# Designing an antibody Fv against cathepsin L

The target is cathepsin L from *Geodia barretti*: MSGSVAVPTGDEKELQAAVASVGPVAVAVDGRNKAFRYYSSGVYDASRCSSSNIQHAMVVTGYGTFSGKDYWLVKNSWGSHWGMEGYILMSRNQYNQCGIATDASYPTL

The starting Fv, with VH and VL each numbered sequentially: VH: QVQLQQSGAELSKPGASVKMSCKASGYDFSLLRLHWIKQRPGQGLEWIGYILAFPDKIEYNQNFKDKATLTADKSSSTAYMELSSLTSEDSAVYYCARQKRFIDYWGQGTTLTVSS VL: DIQLTQSPSSLAVSAGDNVTMSCKSSQSVYDENLEQELLAWYQQKPGQSPKLLIYWASDRYSGVPDRFTGSGSGTDFTLTISRVQVEDLAIYYCHQGYNGHTFGGGTKLEIK

In silico complex, binder last:
């Protein structure tokens, strides 16, 4: 094990660069909202989640734009019944929504 | 105003193939699972499989793996099911149905008759 | 594979009666992360497509009258129709989406 690299706190441009270069990046989000638990599809855009009080670990595996909305493609740990085959499209470039970039890291070789 | 508009009735011969369509409107087609379900005359409901256009995923009921082929065209919001090597057991109404958290909207059905 | 066994296969009642029908699964359909029973009830009137009545075992779909009540957990589920009306003539199917997708054999409700 060689260590880990932290993405600069809250920096979604640096998170995007990390995902583009290394693929999967570990993140934590504020996943307490019922809208998160019952997420089924579409770009998740929560009006009441914290960018600092983060407690739910996930993995960012990609990013893109759908219907004019920037998103992170994020793998949850709740199996394929949740969301889009276990994935969520979380809002990207929306003021570090739900803390997606607050505590992001990836391993180094 | 969710709509699932299925293609019209089909009359086919044994051994042939048929391809039926399900055109979706009123929602983001590529983001929701679209199921196909078979109902033989006077019989219950039998799940065939689903397709999810983004991220690409297809799942089949094992009993239909060699019978049905599911495809989708994201640009036209249309799902397709092809049934091969038709027999009289394939005579049925075939529904498409979308799933949000649950299967909550069904098309009108396509009737397939396979005459001997 | 998860099997769903519905009972009775048919019943006939008078308008205004209460009816209860059963759906039993061969395995639990409870998802611990969603905290929900992945079981639904569908109504199919003669000549029509199925329509969703109940999802997550007990939640009514939009527009479904409150005389339709779903209950149960684990492997044993019940649909109750209070004060049955003539338009309730249909076949009722349960469905599970926990492991693959399975429909029960149906319960046919007739109004005498």
């Amino acid at each position: 094990m060689s260590g880990s690299v932290a993405v600069p706190t809250g920096d979604e441009k640096e998170l995007q660069a990390a995902v583009a270069s290394v693929g999967p990046v570990a993140v934590a989000v504020d996943g307490r909202n019922k809208a998160f638990r019952y997420y089924s599809s579409g770009v998740y855009d929560a009006s009441r989640c914290s960018s600092s009080n983060i407690q739910h670990a996930m993995v960012v595996t990609g990013y893109g734009t759908f219907s004019g909305k920037d998103y992170w493609l994020v793998k949850n740990s709740w199996g394929s019944h949740w969301g889009m085959e276990g994935y969520i499209l979380m809002s990207r470039n929306q003021y570090n929504q739900c803390g997606i970039a607050t505590d992001a890291s990836y391993p180094t070789l | 105003q969710v709509q699932l508009q299925q293609s019209g009735a089909e009359l086919s011969k044994p051994g042939a193939s048929v391809k039926m369509s399900c055109k979706a409107s009123g929602y983001d087609f590529s983001l929701l699972r679209l199921h196909w379900i078979k109902q033989r005359p006077g019989q219950g409901l039998e799940w065939i499989g689903y397709i999810l256009a983004f991220p690409d995923k297809i799942e089949y009921n094992q009993n239909f793996k060699d019978k049905a082929t599911l495809t989708a065209d994201k640009s036209s919001s249309t799902a397709y099911m092809e049934l091969s090597s038709l027999t009289s057991e394939d005579s049925a109404v075939y529904y498409c149905a979308r799933q949000k958290r649950f299967i909550d909207y069904w098309g009108q059905g396509t009737t397939l008759t396979v005459s001997s | 594979d998860i099997q769903l066994t519905q009972s009775p296969s048919s019943l006939a009642v008078s308008a205004g009666d209460n009816v209860t029908m059963s759906c039993k699964s061969s395995q639990s359909v409870y998802d611990e992360n969603l905290e929900q029973e992945l079981l639904a009830w569908y109504q199919q009137k003669p000549g029509q497509s199925p329509k969703l009545l109940i999802y997550w075992a007990s939640d009514r779909y939009s527009g479904v009258p409150d005389r339709f009540t779903g209950s149960g957990s684990g492997t044993d589920f019940t649909l109750t129709i209070s004060r049955v009306q003539v338009e309730d003539l249909a076949i009722y199917y349960c469905h599970q989406g926990y492991n693959g997708h399975t429909f029960g054999g149906g319960t046919k409700l007739e109004i005498k």

All structures and binding outcomes here are computed predictions, not measurements.

## Design 1

Problem: VH Lys100 grazes target Ser40, while VH Arg101 lies against target Tyr38 and hydrogen-bonds to its backbone. Is VH p.Lys100Arg + p.Arg101Ser a gain-of-affinity change?

Solution: No, it sharply reduces predicted affinity, and the starting Fv remains the running best. The complex cannot be modelled reliably, so the new contacts are unknown. Serine may be too short to reach Tyr38, but either replacement could be responsible.

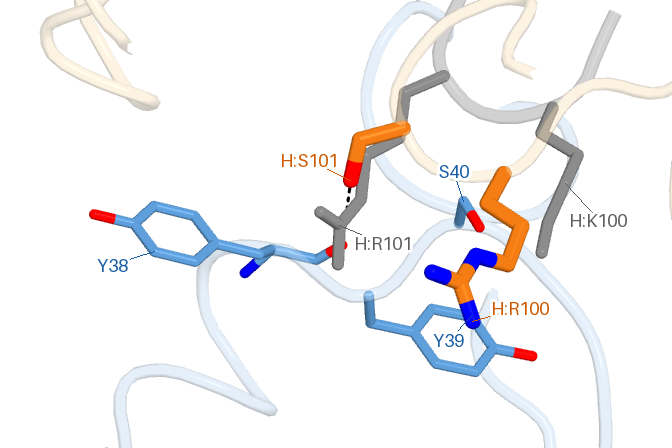
VH p.Lys100Arg + p.Arg101Ser near target Tyr38, Tyr39 and Ser40, with old side chains gray, new ones orange and target residues blue. In every panel, a dashed line is a polar contact in that particular model; the text follows the consensus of the predictions, so the two can differ.

## Design 2

Problem: VH Lys57 touches target Glu85, and VL Leu34 rests against target His81 and Trp82. Would VH p.Lys57Pro + VL p.Leu34Ile be preferred over the running best?

Solution: No, the running best is predicted to bind far better. No dependable binding arrangement emerges, so contacts cannot explain the loss. One possibility is that proline, which restricts the backbone, distorts CDR-H2.

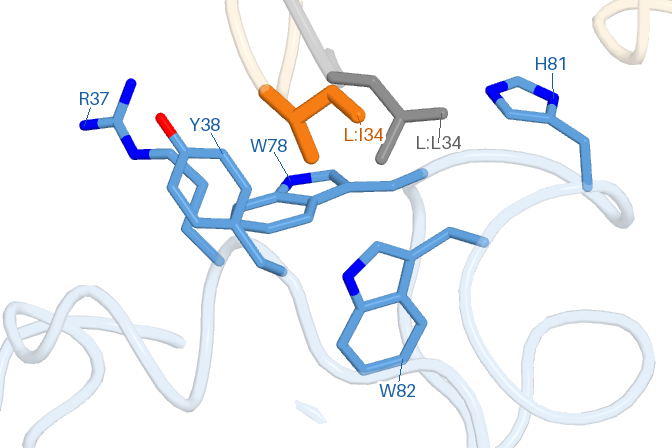
VL p.Leu34Ile with target Arg37, Tyr38, Trp78, His81 and Trp82.

## Design 3

Problem: VH Pro55 touches target Met84. VL Asn33 contacts target Trp78 and hydrogen-bonds through its backbone to target Arg37. Does VH p.Pro55Trp + VL p.Asn33His affect binding?

Solution: It seems to: predicted binding improves greatly, and this becomes the running best. VH Trp55 spreads across target Leu73, Met84, Glu85 and Tyr87, while VL His33 keeps the asparagine's contacts. Elsewhere, VH Lys57 gains a salt bridge with Glu85, and VL Leu34 leaves target Trp82. Covering a largely hydrophobic patch with an aromatic ring plausibly helps, though neither replacement is tested alone.

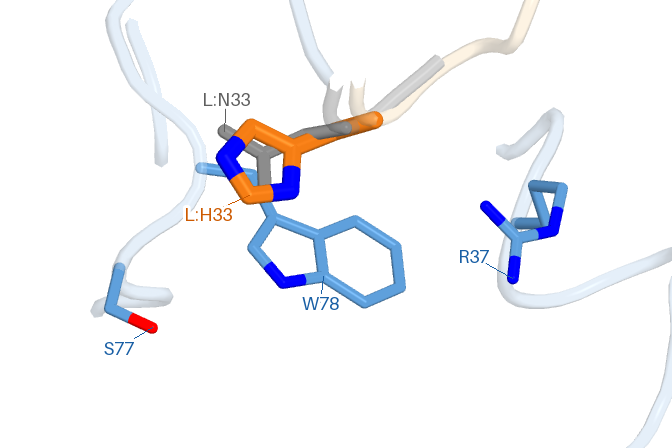
VL p.Asn33His with target Arg37, Ser77 and Trp78.

## Design 4

Problem: VH Lys57 now lies against target Glu85 and forms a salt bridge with it. Is VH p.Lys57His a gain-of-affinity replacement?

Solution: Yes, predicted affinity improves, and the replacement is carried forward. His57 stays against Glu85 and hydrogen-bonds to it. VH Phe54 gains contact with target Phe66, although VH Glu59 comes close to the like-charged Glu85. A compact hydrogen-bonding ring may let CDR-H2 settle better than a flexible lysine does.

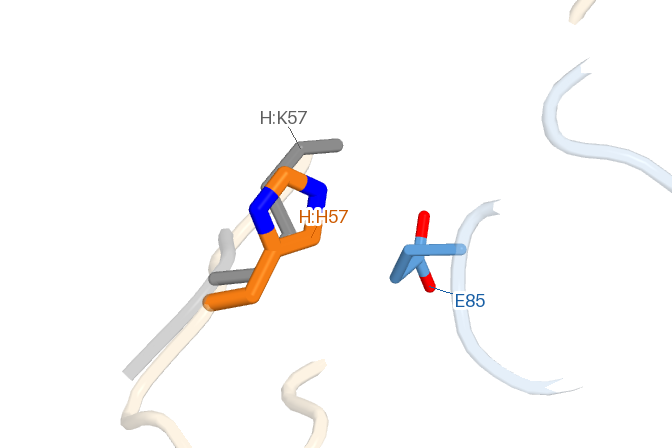
VH p.Lys57His with target Glu85.

## Design 5

Problem: VH Leu32 only brushes target Ser41, and VH Arg101 contacts target Tyr38, bonding to its backbone. Would VH p.Leu32Asp + p.Arg101Tyr be preferred over the running best?

Solution: No; neither design is predicted to bind better, so the pair is dropped. VH Asp32 and Lys100 form hydrogen bonds to Ser41, and VH Tyr101 lies against target Tyr38 and Ser40. However, the bond to Tyr38 disappears, as does one from the VL Tyr98 backbone to target His81. Gains and losses may cancel.

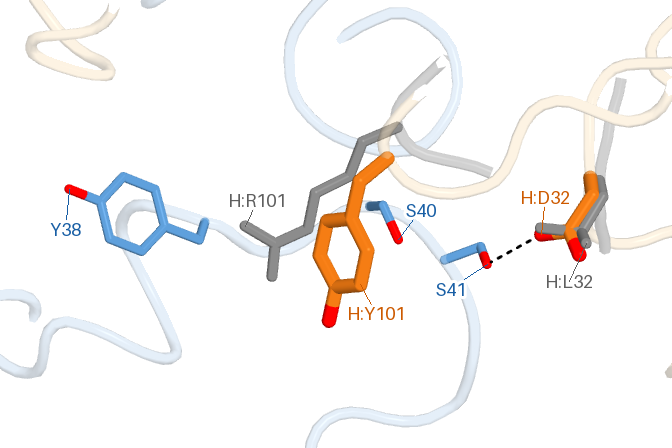
VH p.Leu32Asp + p.Arg101Tyr with target Tyr38, Ser40 and Ser41.

## Design 6

Problem: VH Ser30 grazes target Phe66. VL Tyr98 rests against target His81 and hydrogen-bonds to it through its own backbone. Does VH p.Ser30Gln + VL p.Tyr98Leu affect binding?

Solution: It doesn't appear to in the prediction, and the running best stands. The longer VH Gln30 reaches Phe66, while VL Leu98 loses the bond and most contact with His81. Either these effects offset each other or both are small.

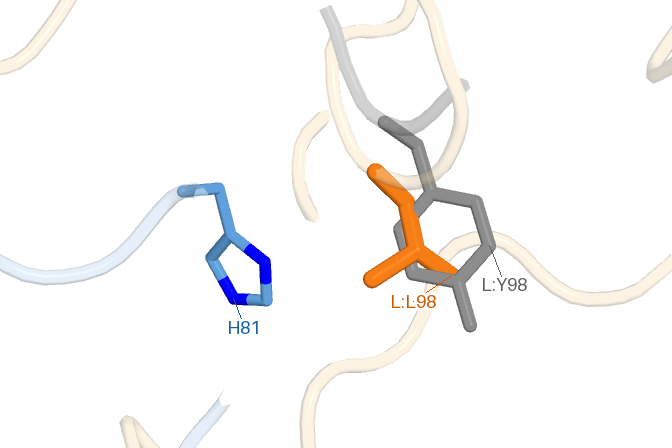
VL p.Tyr98Leu with target His81.

## Design 7

Problem: VH Tyr50 touches and hydrogen-bonds to target Glu85, while VH Arg101 lies against target Tyr38 and bonds to its backbone. Is VH p.Tyr50Glu + p.Arg101Glu a gain-of-affinity change?

Solution: No, it reduces predicted affinity and is not kept. VH Glu50 puts a negative charge beside Glu85, and VH Glu101 only skims target Tyr38 and Ser40. Repulsion and the weaker hold on Tyr38 may both contribute, despite a new bond from VH Arg33 to the target His81 backbone.

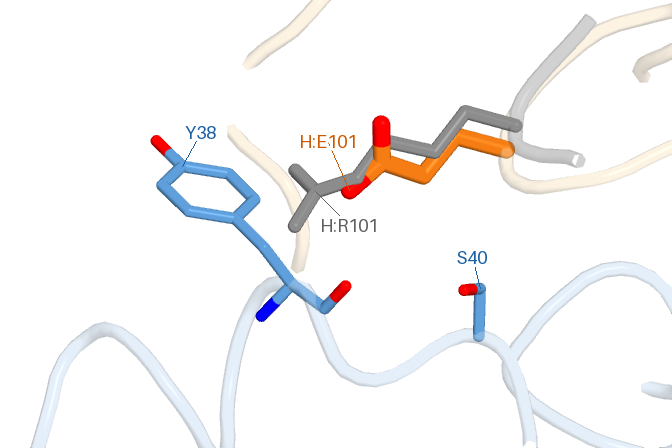
VH p.Arg101Glu with target Tyr38 and Ser40.

## Design 8

Problem: VL Tyr98 still touches target His81 and bonds to it through its own backbone. Would VL p.Tyr98Leu alone be preferred over the running best?

Solution: No; predicted binding is about the same, and tyrosine stays. Leu98 again loses the bond and scarcely reaches His81, so these contacts seem to contribute little. By inference, the extra contact from VH Gln30 in design 6 also adds little.

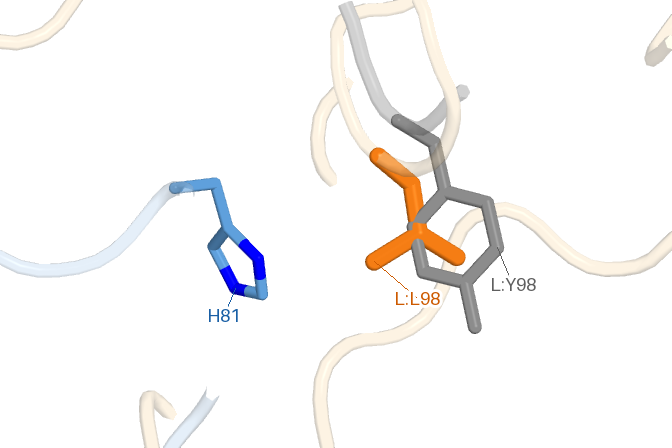
VL p.Tyr98Leu beside target His81.

## Design 9

Problem: VH Trp55 covers target Leu73, Met84, Glu85 and Tyr87, and VL Leu34 now sits against target Tyr38. Does VH p.Trp55Phe + VL p.Leu34Ile affect binding?

Solution: It seems to: predicted binding improves, giving a new running best. VH Phe55 covers the same patch with a smaller ring. VL Ile34 touches target Arg37 as well as Tyr38, although VL His33 loses its backbone bond to Arg37. A neater fit at either position could explain the gain. Isoleucine's acceptability here also points toward the proline as the trouble in design 2.

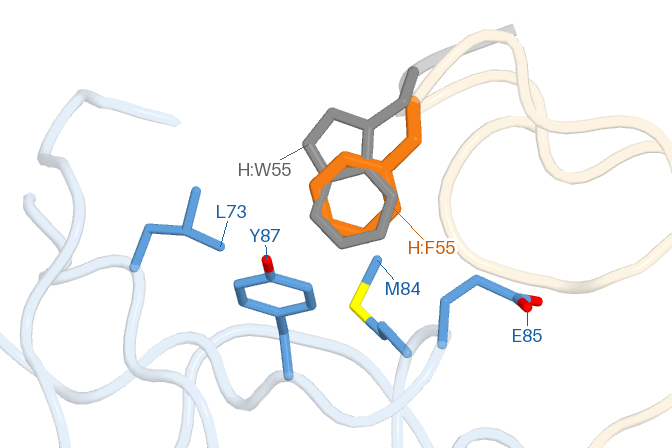
VH p.Trp55Phe with target Leu73, Met84, Glu85 and Tyr87.

## Design 10

Problem: VH Leu31 nestles against target Phe66 and Met84, and VL Leu38 against target His81. Is VH p.Leu31Arg + VL p.Leu38Glu a gain-of-affinity change?

Solution: No, predicted affinity falls, so both leucines stay. VH Arg31 touches target Gly42 and Phe66 but leaves Met84. VL Glu38 hardly meets His81, and VL Asp31 no longer rests against it. Charged side chains probably replace these nonpolar contacts poorly, though their separate effects are unknown.

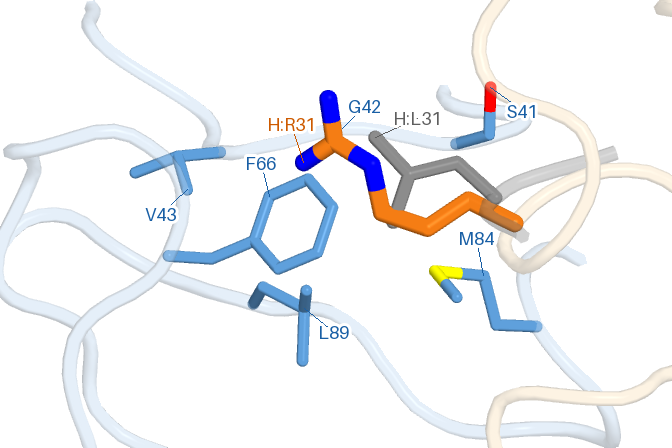
VH p.Leu31Arg with target residues including Gly42, Phe66 and Met84.

## Design 11

Problem: VH Tyr50 touches and hydrogen-bonds to target Glu85, and VH Phe55 covers target Leu73, Met84, Glu85 and Tyr87. Would VH p.Tyr50Arg + p.Phe55His be preferred over the running best?

Solution: No, the running best is expected to bind better. VH Arg50 makes a salt bridge with Glu85 and a hydrogen bond to target Ser80, and VH Arg33 adds bonds to the target backbone. Yet VH His55 retains only Met84. The added polar contacts may fail to repay the lost hydrophobic cover, or the arginine may carry its own cost.

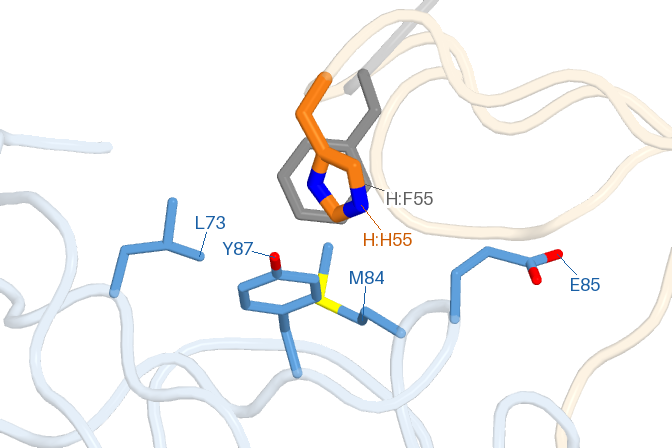
VH p.Phe55His with target Leu73, Met84, Glu85 and Tyr87.

## Design 12

Problem: VH Tyr50 lies against target Glu85 and hydrogen-bonds to it. Does VH p.Tyr50Met affect binding?

Solution: It doesn't appear to: predicted binding is similar, and tyrosine stays. Met50 only grazes Glu85 and VH Phe55 loses contact with that residue, while VH Arg33 gains a bond to the target Gly83 backbone. The tyrosine's hydrogen bond seems dispensable, so its loss alone is unlikely to explain designs 7 and 11.

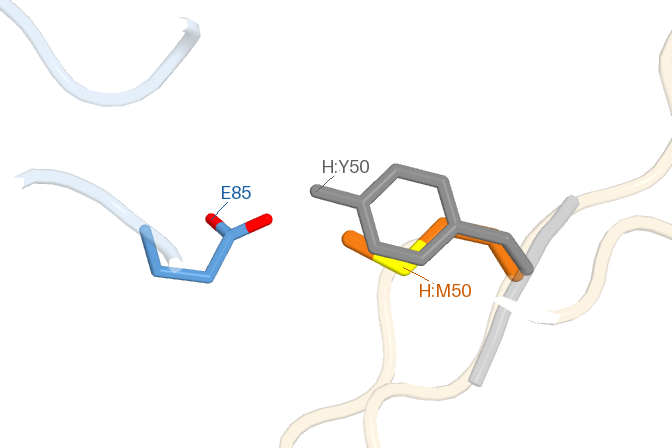
VH p.Tyr50Met with target Glu85.

## Design 13

Problem: VH Phe54 contacts target Phe66, Tyr71, Met84 and Leu89, while VH Phe55 covers target Leu73, Met84, Glu85 and Tyr87. Is VH p.Phe54Leu + p.Phe55Tyr a gain-of-affinity change?

Solution: No, it greatly reduces predicted affinity and is discarded. VH Leu54 keeps only Met84 and Leu89, and VH Tyr55 trades its packing for a hydrogen bond to the Met84 backbone. VL Gln36 also loses its bond to target Tyr38. Leucine probably lacks the reach of a ring, and tyrosine's hydroxyl may draw its ring off the patch; the pair does not reveal which matters more.

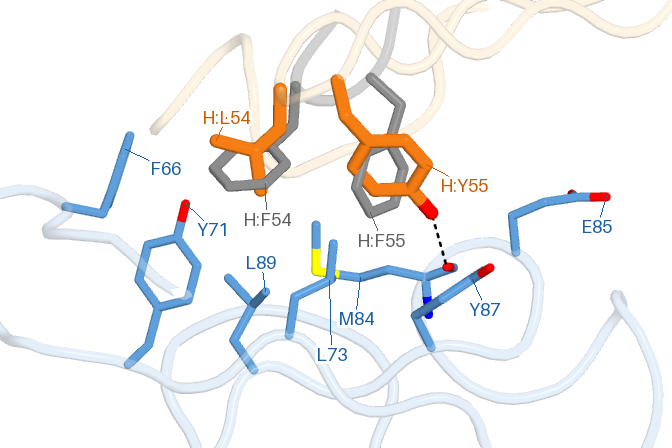
VH p.Phe54Leu + p.Phe55Tyr with target Phe66, Tyr71, Leu73, Met84, Glu85, Tyr87 and Leu89.

## Design 14

Problem: VH Arg33 forms a salt bridge with target Glu85 and bonds to the target Ser80 backbone. VL Gln36 hydrogen-bonds to target Tyr38. Would VH p.Arg33Lys + VL p.Gln36Asp be preferred over the running best?

Solution: No; neither has a predicted advantage, so the running best stands. VH Lys33 loses Ser80 but keeps the salt bridge, while VL Asp36 bonds to Tyr38 and lies against it. Nearby CDR-L1 contacts rearrange. Each replacement seems to preserve its position's main role.

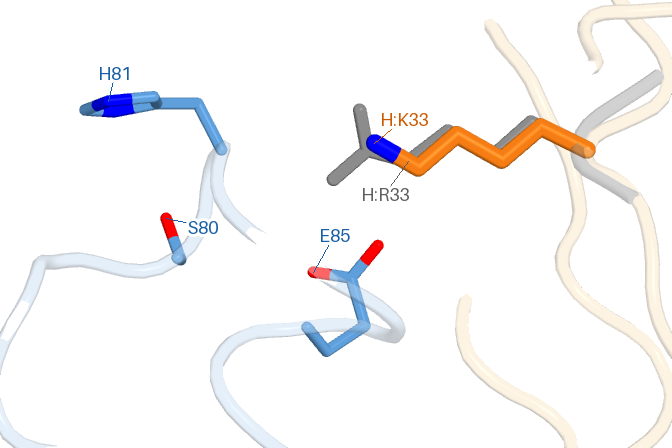
VH p.Arg33Lys with target Ser80, His81 and Glu85.

## Design 15

Problem: VH Phe55 spans target Leu73, Met84, Glu85 and Tyr87, and VL Tyr98 rests against target His81. Does VH p.Phe55Thr + VL p.Tyr98Trp affect binding?

Solution: It seems to: predicted binding weakens, and the pair is dropped. VH Thr55 keeps only a faint contact with Glu85, whereas VL Trp98 still meets His81. The uncovered hydrophobic patch is the likelier cause, although the threonine is not tested alone.

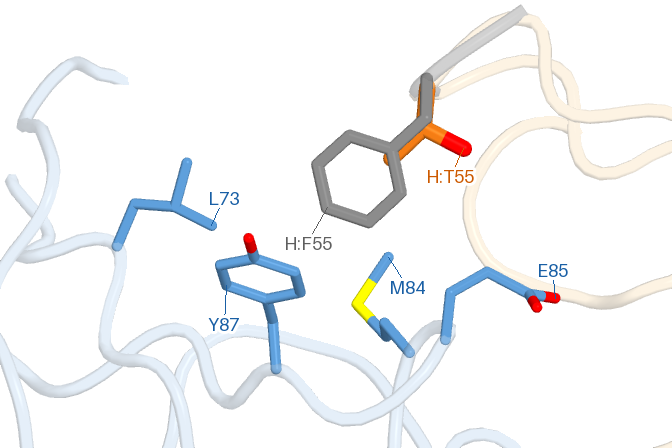
VH p.Phe55Thr with target Leu73, Met84, Glu85 and Tyr87.

## Design 16

Problem: VH Leu31 sits against target Phe66 and Met84. Is VH p.Leu31Trp a gain-of-affinity replacement?

Solution: No, it reduces predicted affinity, and leucine stays. Trp31 keeps those partners and adds target Gly42, Val43 and Leu89, but VH Asp28 loses its packing with Phe66, as does VL Asp31 with target His81. The bulky ring may shift the wider interface, so touching more of the target need not help.

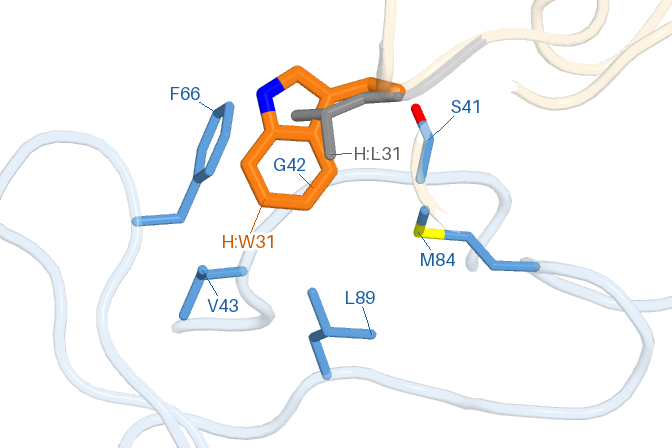
VH p.Leu31Trp with target Ser41, Gly42, Val43, Phe66, Met84 and Leu89.

## The overall best

Design 9 has a confidently modelled interface and is predicted to bind far better than the start. It accumulates the changes from designs 3, 4 and 9, which amount to VH p.Pro55Phe + p.Lys57His and VL p.Asn33His + p.Leu34Ile.

Its sequence: VH: QVQLQQSGAELSKPGASVKMSCKASGYDFSLLRLHWIKQRPGQGLEWIGYILAFFDHIEYNQNFKDKATLTADKSSSTAYMELSSLTSEDSAVYYCARQKRFIDYWGQGTTLTVSS VL: DIQLTQSPSSLAVSAGDNVTMSCKSSQSVYDEHIEQELLAWYQQKPGQSPKLLIYWASDRYSGVPDRFTGSGSGTDFTLTISRVQVEDLAIYYCHQGYNGHTFGGGTKLEIK

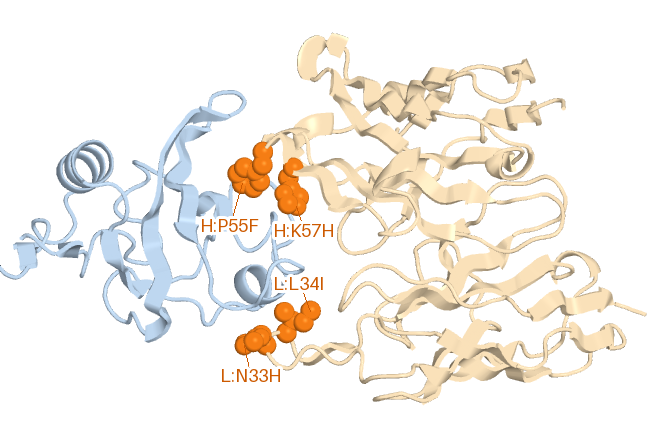
The whole final complex, with the target pale blue, the binder pale orange and side chains that differ from the start as orange spheres.

## What this target wants from a binder

The predictions favor hydrophobic rings in CDR-H2 over the target's strand residues Phe66, Tyr71, Leu73, Tyr87 and Leu89 and the adjoining loop residue Met84. Phenylalanines at VH 54 and 55 supply this cover, and tryptophan also serves at 55. Beside them, VH 31 suits a medium-sized nonpolar residue such as leucine.

Around target Glu85, they favor a positive charge at VH 33 and histidine over lysine at VH 57, while VH 50 accepts either tyrosine or methionine. At target Arg37 and Tyr38, the favored design uses VH Arg101 and VL Gln36 for hydrogen bonds, VL Glu35 for a salt bridge, and VL Ile34 and Trp56 for nonpolar contact. VL His33 meets target Trp78, and VL Asp31 and Leu38 meet target His81, where VL Tyr98 seems to matter little.

The predictions disfavor tryptophan at VH 31. On the less certain evidence of paired replacements, they also disfavor a smaller residue at VH 54; histidine, threonine or tyrosine at VH 55; proline at VH 57; serine or glutamate at VH 101; and charges at VH 31, VH 50 or VL 38.